# Fitting a two-helix minibinder to TnpV

The binder covers a surface of the TnpV protein from Eubacteriales that has two parts: a stretch of strands and loops near the N-terminus, and one face of a helix. Both offer mostly nonpolar side chains, with polar groups among them.

Target sequence: MSYLITYTNVNGYLIPNLTFKSGEQMEQLGKYGFLRRDYLKNHKNSLYQVMLLQDTIGGHLLEVDKVARAREEVILKQLEEKEPLSDKEADQMAWVRAANQHRAIAEEIILRELL

Starting binder: STEEEIEYVASVYRKTKREYERFIAETPPGAPGAEEIRRRFEDKLERLRRILSELVERLEEENQ

Modelled complex:
Amino acid sequence: MSYLITYTNVNGYLIPNLTFKSGEQMEQLGKYGFLRRDYLKNHKNSLYQVMLLQDTIGGHLLEVDKVARAREEVILKQLEEKEPLSDKEADQMAWVRAANQHRAIAEEIILRELL
Amino acid sequence: STEEEIEYVASVYRKTKREYERFIAETPPGAPGAEEIRRRFEDKLERLRRILSELVERLEEENQ
């Protein structure tokens, strides 16, 4: 992610556009985006502060969130192939427990790959 | 590595410094909003210098 400054002509003057796109971008984050943010804040704080100053943190977190969600979908599909979820109508609680187990496994894998 | 972090932050500092110098050269001192933009540039450069100082101190500790 690179830093870009654009300029707007206001009454004959070139004024840098100093908007902070990261604010709006961060409102769109899912759980993996927030986990990545917390990792940077706690373990790579210098990088985090520079990304804030460059207004690149929002884009970075959205990209991580997007990639993580795509990876989660793949992992969940693979888990379903190896351990198909049972008939939900036959035993709804068993279905819920198995589905939650699959999600927990996927999250563990994604956290390991993101870090 | 700490050295890679220093190089990255230093490159951001140099780029920001060039952008500030360009803004000063192209913007009259009394232009609307110019003082706020100058203040934001100076604040950013100061924060980058502080981050660099902390990184250099960390590198020196690592090399003891």
């Amino acid at each position: 992610m690179s830093y870009l400054i654009t300029y707007t002509n206001v009454n004959g003057y070139l004024i840098p556009n100093l908007t902070f796109k990261s604010g709006e971008q961060m409102e769109q984050l899912g759980k993996y985006g927030f986990l990545r943010r917390d990792y940077l804040k706690n373990h790579k704080n210098s990088l985090y502060q520079v990304m804030l100053l460059q207004d690149t943190i929002g884009g970075h977190l959205l990209e991580v969130d997007k990639v993580a969600r795509a990876r989660e979908e793949v992992i969940l599909k693979q888990l379903e192939e190896k351990e198909p979820l049972s008939d939900k109508e036959a035993d709804q609680m068993a279905w819920v427990r198995a589905a939650n187990q699959h999600r927990a496994i996927a999250e563990e894998i994604i956290l390991r790959e993101l870090l | 590595s700490t050295e890679e972090e220093i190089e990255y932050v230093a490159s951001v500092y140099r780029k920001t410094k060039r952008e500030y110098e360009r803004f000063i050269a192209e913007t009259p001192p009394g232009a609307p909003g110019a003082e706020e933009i100058r203040r934001r540039f100076e604040d950013k450069l100061e924060r980058l210098r502080r981050i660099l100082s902390e990184l250099v101190e960390r590198l020196e500790e690592e090399n003891q």

The binder is two helices joined by a loop. Its Tyr8, Val9, Val12, Ile51 and Leu55 lie against the target helix, while Phe23, Pro28 and Ile37 meet the strands.

All structures and binding outcomes here come from a prediction model, and none has been measured. Each round edits the running best, initially the starting binder. Residues belong to the binder unless marked as the target's.

## Round 1: arginine in place of Glu5, tryptophan in place of Phe23

Both sit in the first helix, Glu5 grazing target Lys44 and Ser46, and Phe23 resting on target Pro16. The pair is predicted to diminish binding and is dropped. The model cannot place this variant reliably. Arginine may repel the target lysine, or tryptophan may crowd the proline.

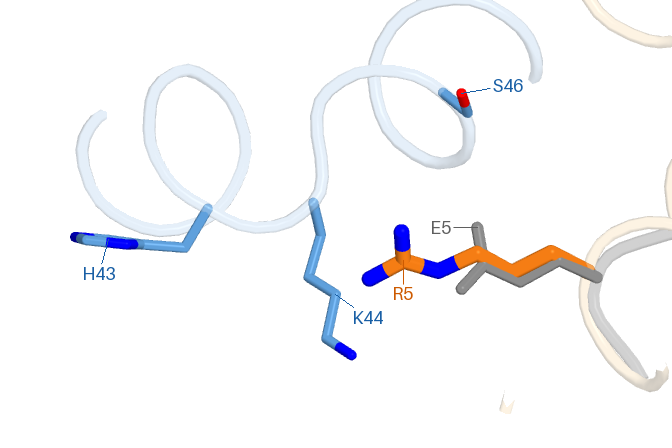
Arginine in place of Glu5, overlaid on the earlier pose near target Lys44 and Ser46; close-ups show old side chains gray, new ones orange and target residues blue. Throughout, dashed lines are the polar contacts of just the one model drawn; the discussion ignores those that don't recur across predictions.

## Round 2: leucine in place of Glu5, glutamine in place of Arg22

Glu5 lies beside target Lys44, and Arg22, farther along the first helix, brushes target Tyr7. The modelled interaction gets weaker, so neither edit stays. Again no dependable pose emerges. Both unfavorable variants remove a negative charge near the target lysine, a plausible but unisolated cause.

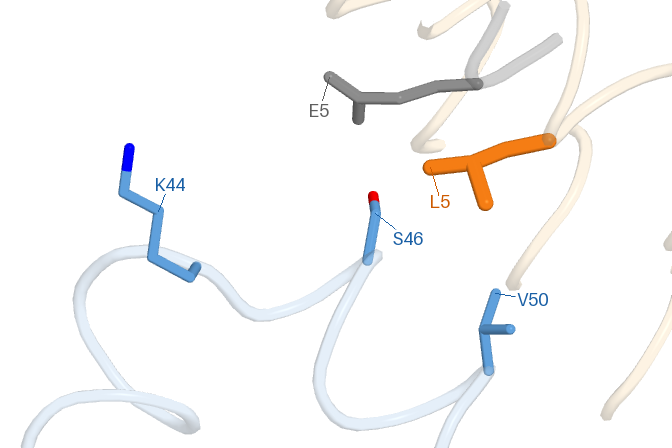
Leucine in place of Glu5, with target Lys44, Ser46 and Val50.

## Round 3: serine in place of Pro28, alanine in place of Lys44

Pro28, in the loop, leans on target Tyr13. The binder's own Lys44, in the second helix, lies against target Leu53 and hydrogen-bonds to target Gln54. These edits are expected to reduce affinity and are discarded. The binder's position becomes uncertain, perhaps because serine loosens the loop or alanine reaches too little of the target.

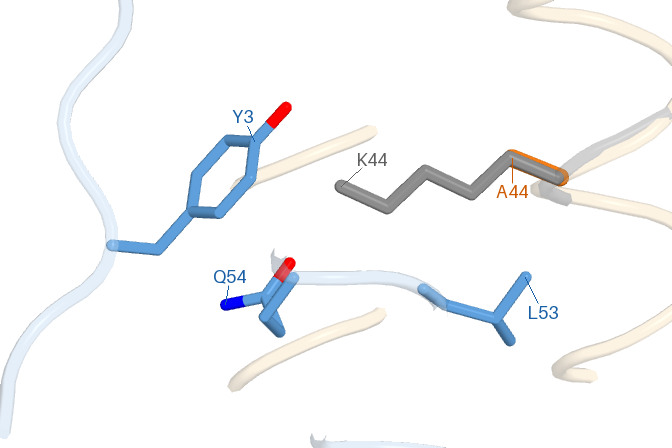
Alanine in place of Lys44, overlaid on the earlier pose near target Leu53 and Gln54.

## Round 4: arginine in place of Glu19, asparagine in place of Glu26, leucine in place of Phe41

In the first helix, Glu19 skims target Ile5 and Tyr7, and Glu26 skims target Leu14. Phe41, in the second, sits on target Ile5. The trio is predicted to be tolerated, without gain, and the running best stands. The binder shifts: Arg19 just reaches target Tyr3, while Asn26 and Leu41 make no lasting contact. Phe41's packing therefore seems dispensable in this combination.

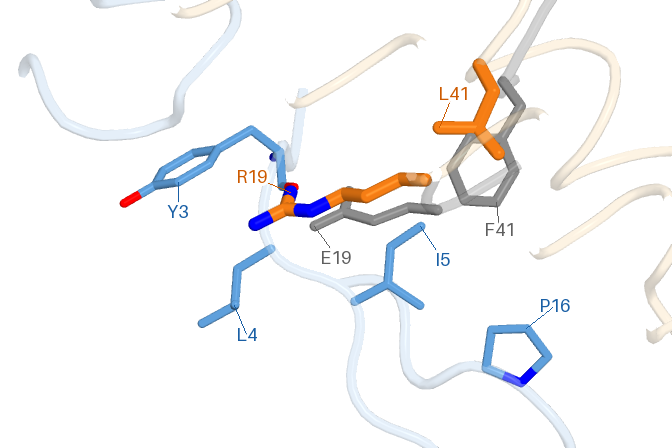
Arginine in place of Glu19 and leucine in place of Phe41, with target Tyr3, Ile5 and Pro16.

## Round 5: phenylalanine in place of Tyr8, valine in place of Ile37

From the first helix, Tyr8 covers target Leu47 and Val50. From the second, Ile37 meets target Ile15, Pro16 and Leu18. Predicted binding is essentially unchanged, and the edits are not kept. Phe8 retains both partners, suggesting that the ring matters more than the hydroxyl. The shorter Val37 loses only target Ile15.

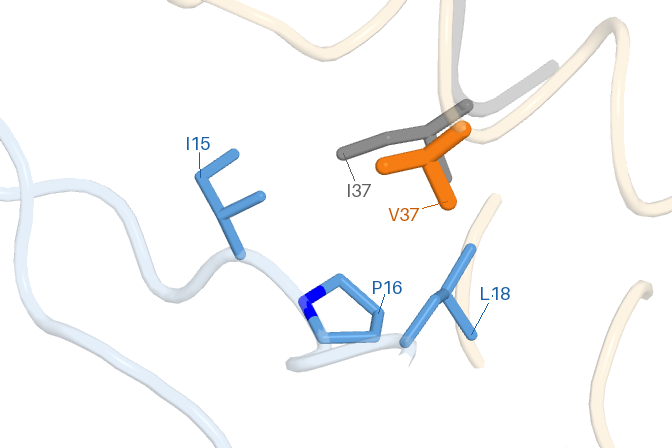
Valine in place of Ile37, with target Ile15, Pro16 and Leu18.

## Round 6: leucine in place of Thr27, arginine in place of Lys44

Thr27, in the loop, lightly touches target Leu14, while Lys44 engages target Leu53 and Gln54. By the model, this variant is less likely to bind, and it is set aside. It has no trustworthy pose. Arginine preserves the charge, so the shape of either new side chain may be responsible.

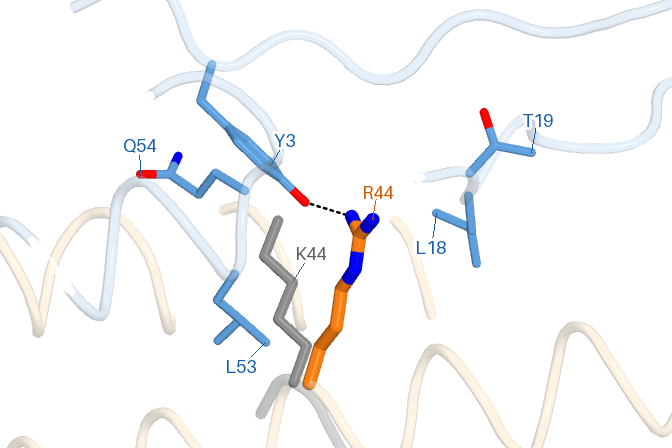
Arginine in place of Lys44, with target Tyr3, Leu53 and Gln54.

## Round 7: glutamine in place of Lys15, valine in place of Ile37

Lys15, in the first helix, has no persistent target partner, and Ile37 spans target Ile15, Pro16 and Leu18. This combination is predicted to boost binding and becomes the running best. Val37 holds target Pro16 and Leu18, while Gln15 makes no stable contact. Valine brought no gain alongside Phe8, which hints at a role for glutamine, but the contacts do not explain the improvement.

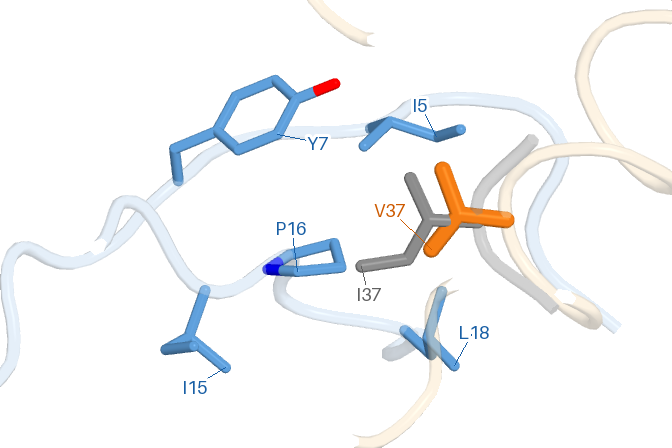
Valine in place of Ile37, with target Ile15, Pro16 and Leu18.

## Round 8: arginine in place of Glu5, glutamate in place of Asp43

Glu5 still borders target Lys44 and Ser46, whereas Asp43, in the second helix, has no regular contact. The modelled interaction gets much weaker, and both edits are dropped. No reliable pose remains. Since exchanging one acid for another is mild, the charge reversal beside the target lysine is the likelier cause.

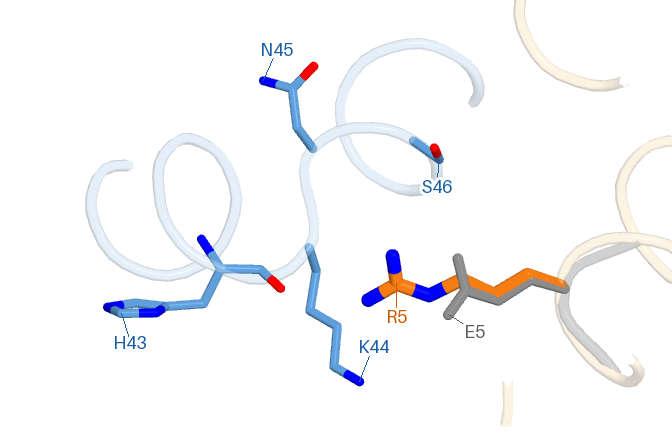
Arginine in place of Glu5, overlaid on the earlier pose near target His43, Lys44 and Ser46.

## Round 9: lysine in place of Arg47, lysine in place of Ile51

Both belong to the second helix, where Arg47 lies across target Leu53 and Ile51 nestles against target Ser46 and Val50. The pair is predicted to be severely damaging and is not retained. The model cannot settle on a pose. Lys51 may force a charge against nonpolar target Val50, though losing Arg47 could contribute.

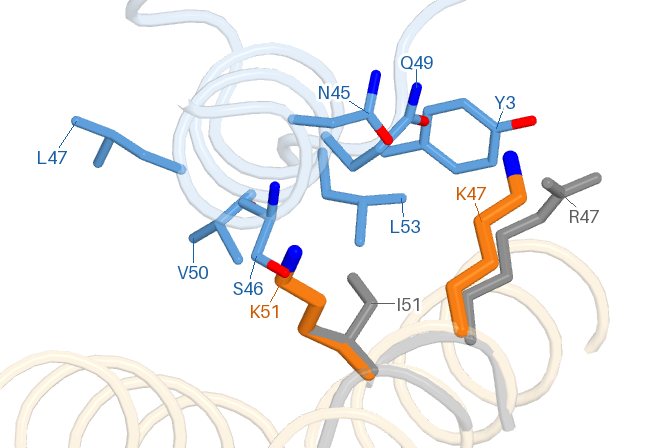
Lysines in place of Arg47 and Ile51, overlaid on the earlier pose near target Ser46, Val50 and Leu53.

## Round 10: asparagine in place of Glu26, valine in place of Thr27

Where the first helix meets the loop, both residues only brush target Leu14. The edits are expected to enhance affinity and join the running best. Asn26 grazes target Tyr13, and Val27 settles onto target Ile15. Valine keeps threonine's compact shape, unlike the leucine tried earlier, but exchanges hydroxyl for methyl, which probably suits this nonpolar strand.

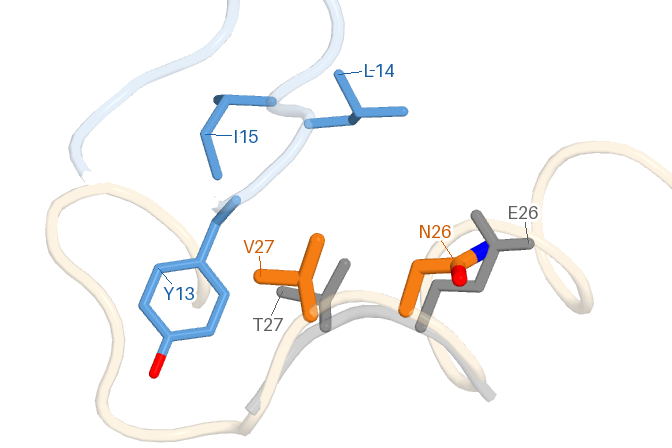
Asparagine in place of Glu26 and valine in place of Thr27, with target Tyr13, Leu14 and Ile15.

## Round 11: valine in place of Glu19, tyrosine in place of Asp43, isoleucine in place of Leu48

Glu19 now rests on target Ile5. In the second helix, Asp43 has no steady partner and Leu48 meets target Leu53. The modelled interaction gets stronger, so all three are carried forward.

Val19 keeps target Ile5, Tyr43 skims target Leu53, and Ile48 only brushes target Leu53 and Gln54. Elsewhere, Glu5 closes on target Lys44 and Leu47, Thr16 hydrogen-bonds to target Gln54, and Ala31 eases off target Tyr13. The gain may reflect this overall reseating, and no single edit can be credited.

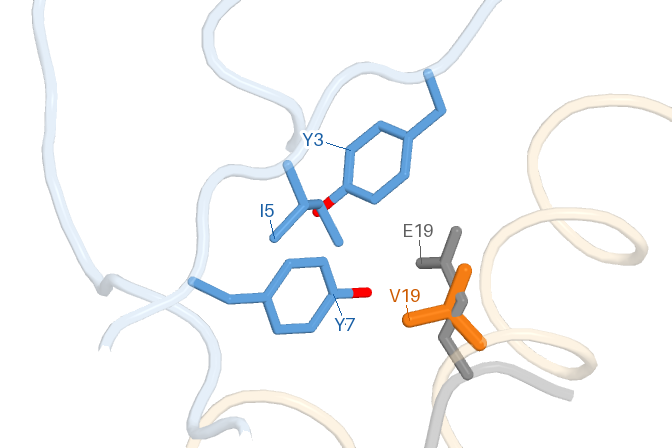
Valine in place of Glu19, with target Tyr3, Ile5 and Tyr7.

## Round 12: leucine in place of Ala31, tryptophan in place of Ile51

Ala31, in the loop, grazes target Tyr13, and Ile51 fits against target Ser46 and Val50. The model finds this variant far less likely to bind, and it is discarded. Its placement is unresolved. Both edits add bulk, and tryptophan, like lysine, may fit poorly in a space suited to isoleucine.

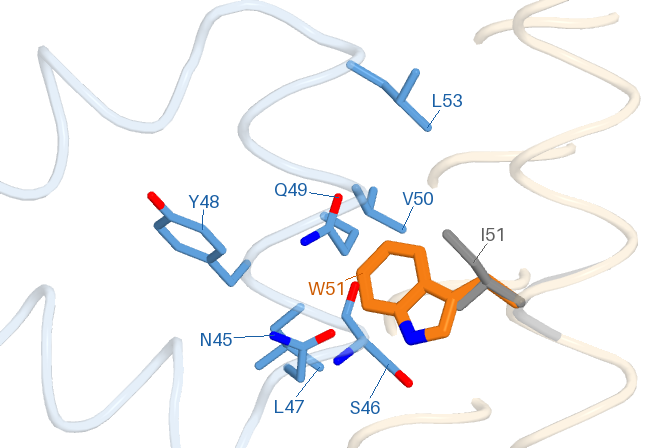
Tryptophan in place of Ile51, overlaid on the earlier pose near target Ser46, Leu47 and Val50.

## Round 13: glutamine in place of Ser1, histidine in place of Val19

The N-terminal Ser1 just reaches target Lys44, and Val19 sits on target Ile5. These edits are expected to reduce affinity sharply, and neither stays. No convincing pose results. Histidine's rigid ring may fit worse than valine or the flexible glutamate and arginine, or losing serine may unsettle the start of the helix.

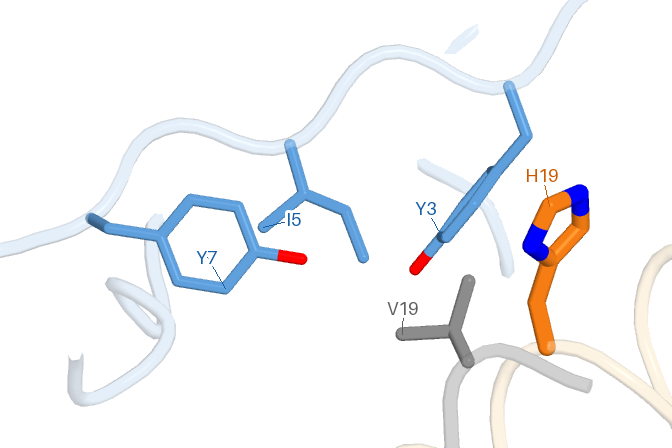
Histidine in place of Val19, overlaid on the earlier pose near target Tyr3, Ile5 and Tyr7.

## Round 14: arginine in place of Lys44, serine in place of Ile48

Lys44 hydrogen-bonds to target Gln54, while Ile48 lightly touches target Leu53 and Gln54. The pair is predicted to diminish binding and is dropped.

Yet Arg44 lies against target Leu53 and Gln54 and hydrogen-bonds to target Tyr3, Gln54 and the Leu53 backbone. Ser48 keeps isoleucine's light contacts. Gln15, Val19 and Arg40 gain target Tyr3, Pro16 and Phe20, respectively. These contacts do not explain the loss. Serine may weaken the binder's own packing, although arginine also appeared in an earlier unfavorable pair.

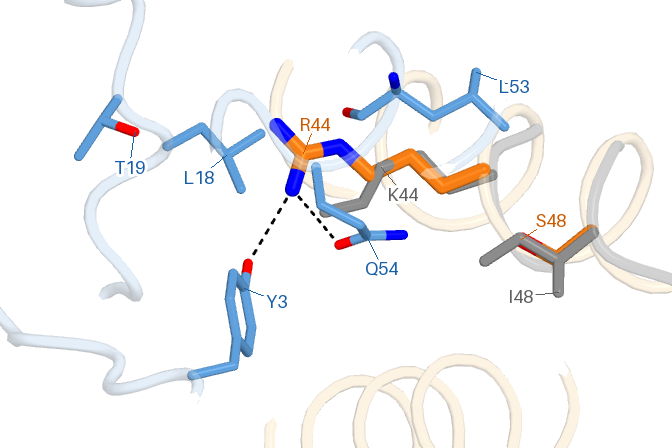
Arginine in place of Lys44 and serine in place of Ile48, with target Tyr3, Leu53 and Gln54.

## Round 15: leucine in place of Phe23, valine in place of Ile48

Phe23 rests on target Pro16, and Ile48 skims target Leu53 and Gln54. The edits are predicted to be advantageous and enter the running best.

Leu23 only grazes target Pro16, and Val48 target Leu53. However, Val19 gains target Pro16, Tyr43 settles onto target Leu53, and Arg40 hydrogen-bonds to that leucine's backbone. Glu5 loses its packing on target Lys44, and Thr16 its bond to target Gln54. Smaller nonpolar side chains may let their neighbors approach more closely.

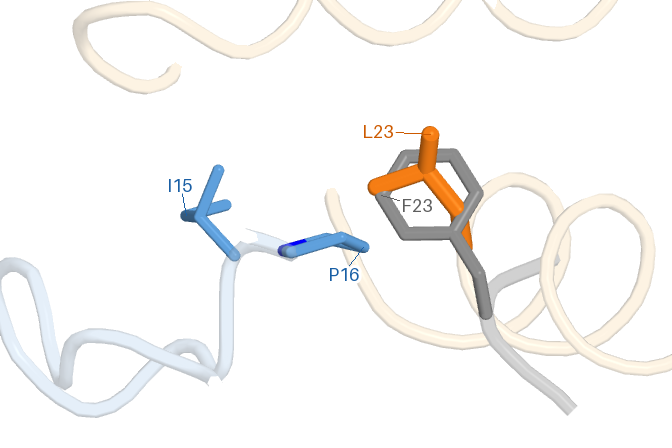
Leucine in place of Phe23, with target Ile15 and Pro16.

## Round 16: glutamate in place of Val19, isoleucine in place of Lys44

Val19 covers target Ile5 and Pro16, and Lys44 hydrogen-bonds to target Tyr3 and Gln54. Expected affinity stays about level, so the running best is unchanged.

Glu19 keeps target Ile5 and hydrogen-bonds to target Tyr7, while Ile44 merely brushes target Leu53. Glu5 gains target Lys44 and a hydrogen bond to target Ser46, Arg22 gains target Tyr7, and Tyr8 loses target Val50. Gains and losses may cancel, and the lysine's hydrogen bonds appear replaceable.

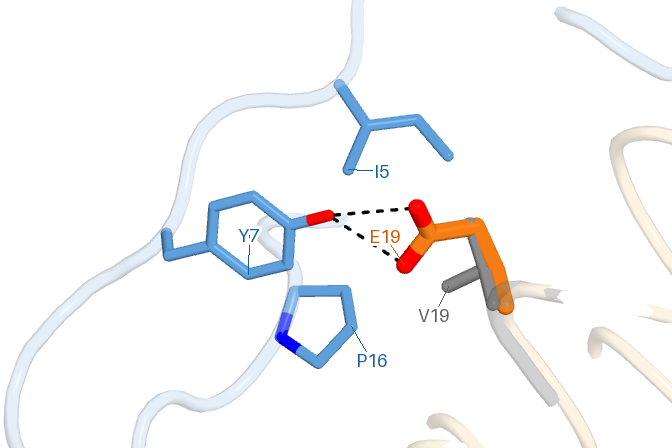
Glutamate in place of Val19, with target Ile5, Tyr7 and Pro16.

## Round 17: leucine in place of Ala31, leucine in place of Pro32, valine in place of Arg40

In the loop, Ala31 skims target Tyr13 and Pro32 meets target Val10. In the second helix, Arg40 lies on target Leu18 and hydrogen-bonds to the target Leu53 backbone. The modelled interaction gets far weaker, and the edits are discarded. The pose is again uncertain. The leucines may distort the loop, and valine's side chain cannot supply arginine's hydrogen bond.

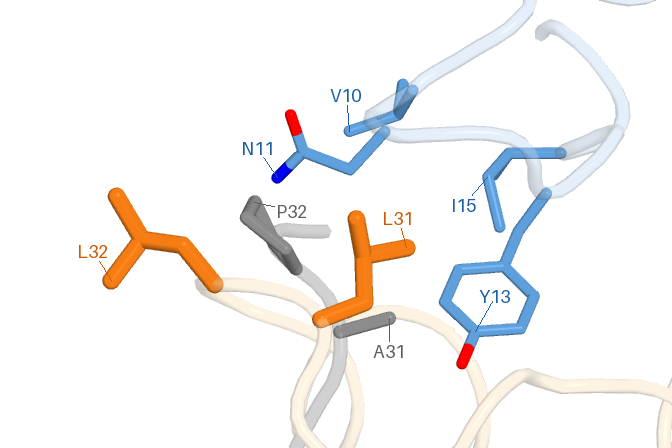
Leucines in place of Ala31 and Pro32, overlaid on the earlier pose near target Val10 and Tyr13.

## What this target wants from a binder

The best design overall comes from round 15 and carries Gln15, Val19, Leu23, Asn26, Val27, Val37, Tyr43 and Val48. It is predicted to bind far better than the starting binder, with a confidently modelled interface.

Final binder: STEEEIEYVASVYRQTKRVYERLIANVPPGAPGAEEVRRRFEYKLERVRRILSELVERLEEENQ

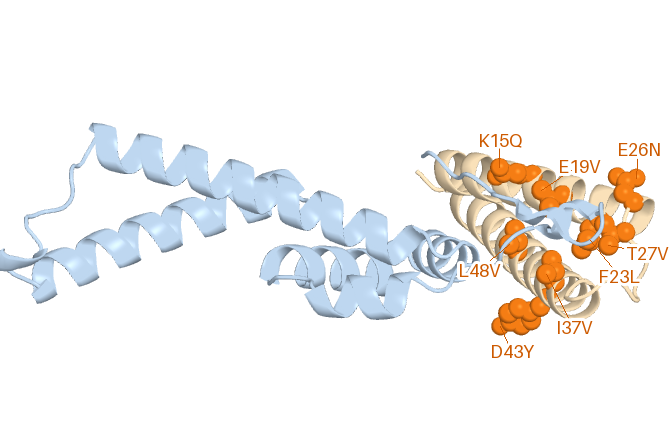
The final complex, with the target pale blue, the binder pale orange and side chains that differ from the start as orange spheres.

On the target helix, the predictions favor nonpolar cover for target Leu47 and Val50: an aromatic ring at binder position 8, with compact Val9, Val12 and Ile51. Leu55 meets target Ser46, while Tyr43 and Arg47 lie over target Leu53.

Along the strands, they favor modest nonpolar side chains. Val19 meets target Ile5 and Pro16, Val27 target Tyr13 and Ile15, and Val37 target Pro16 and Leu18. The loop's Pro28 and Pro32 rest on target Tyr13 and Val10, respectively. Leu23 and Val48 stay nonpolar but make little contact.

Polar groups complete the modelled fit. Glu5 forms a salt bridge with target Lys44 in the final model, and an acid seems preferred there. Arg40 hydrogen-bonds to the target Leu53 backbone, Arg47 to target Gln49, and the binder's Lys44 to target Tyr3 and Gln54.

The predictions disfavor variants with arginine or leucine at binder position 5, lysine or tryptophan at 51, leucine at 31, or arginine at 44. Each was tried only alongside other edits, so these warnings remain inferences.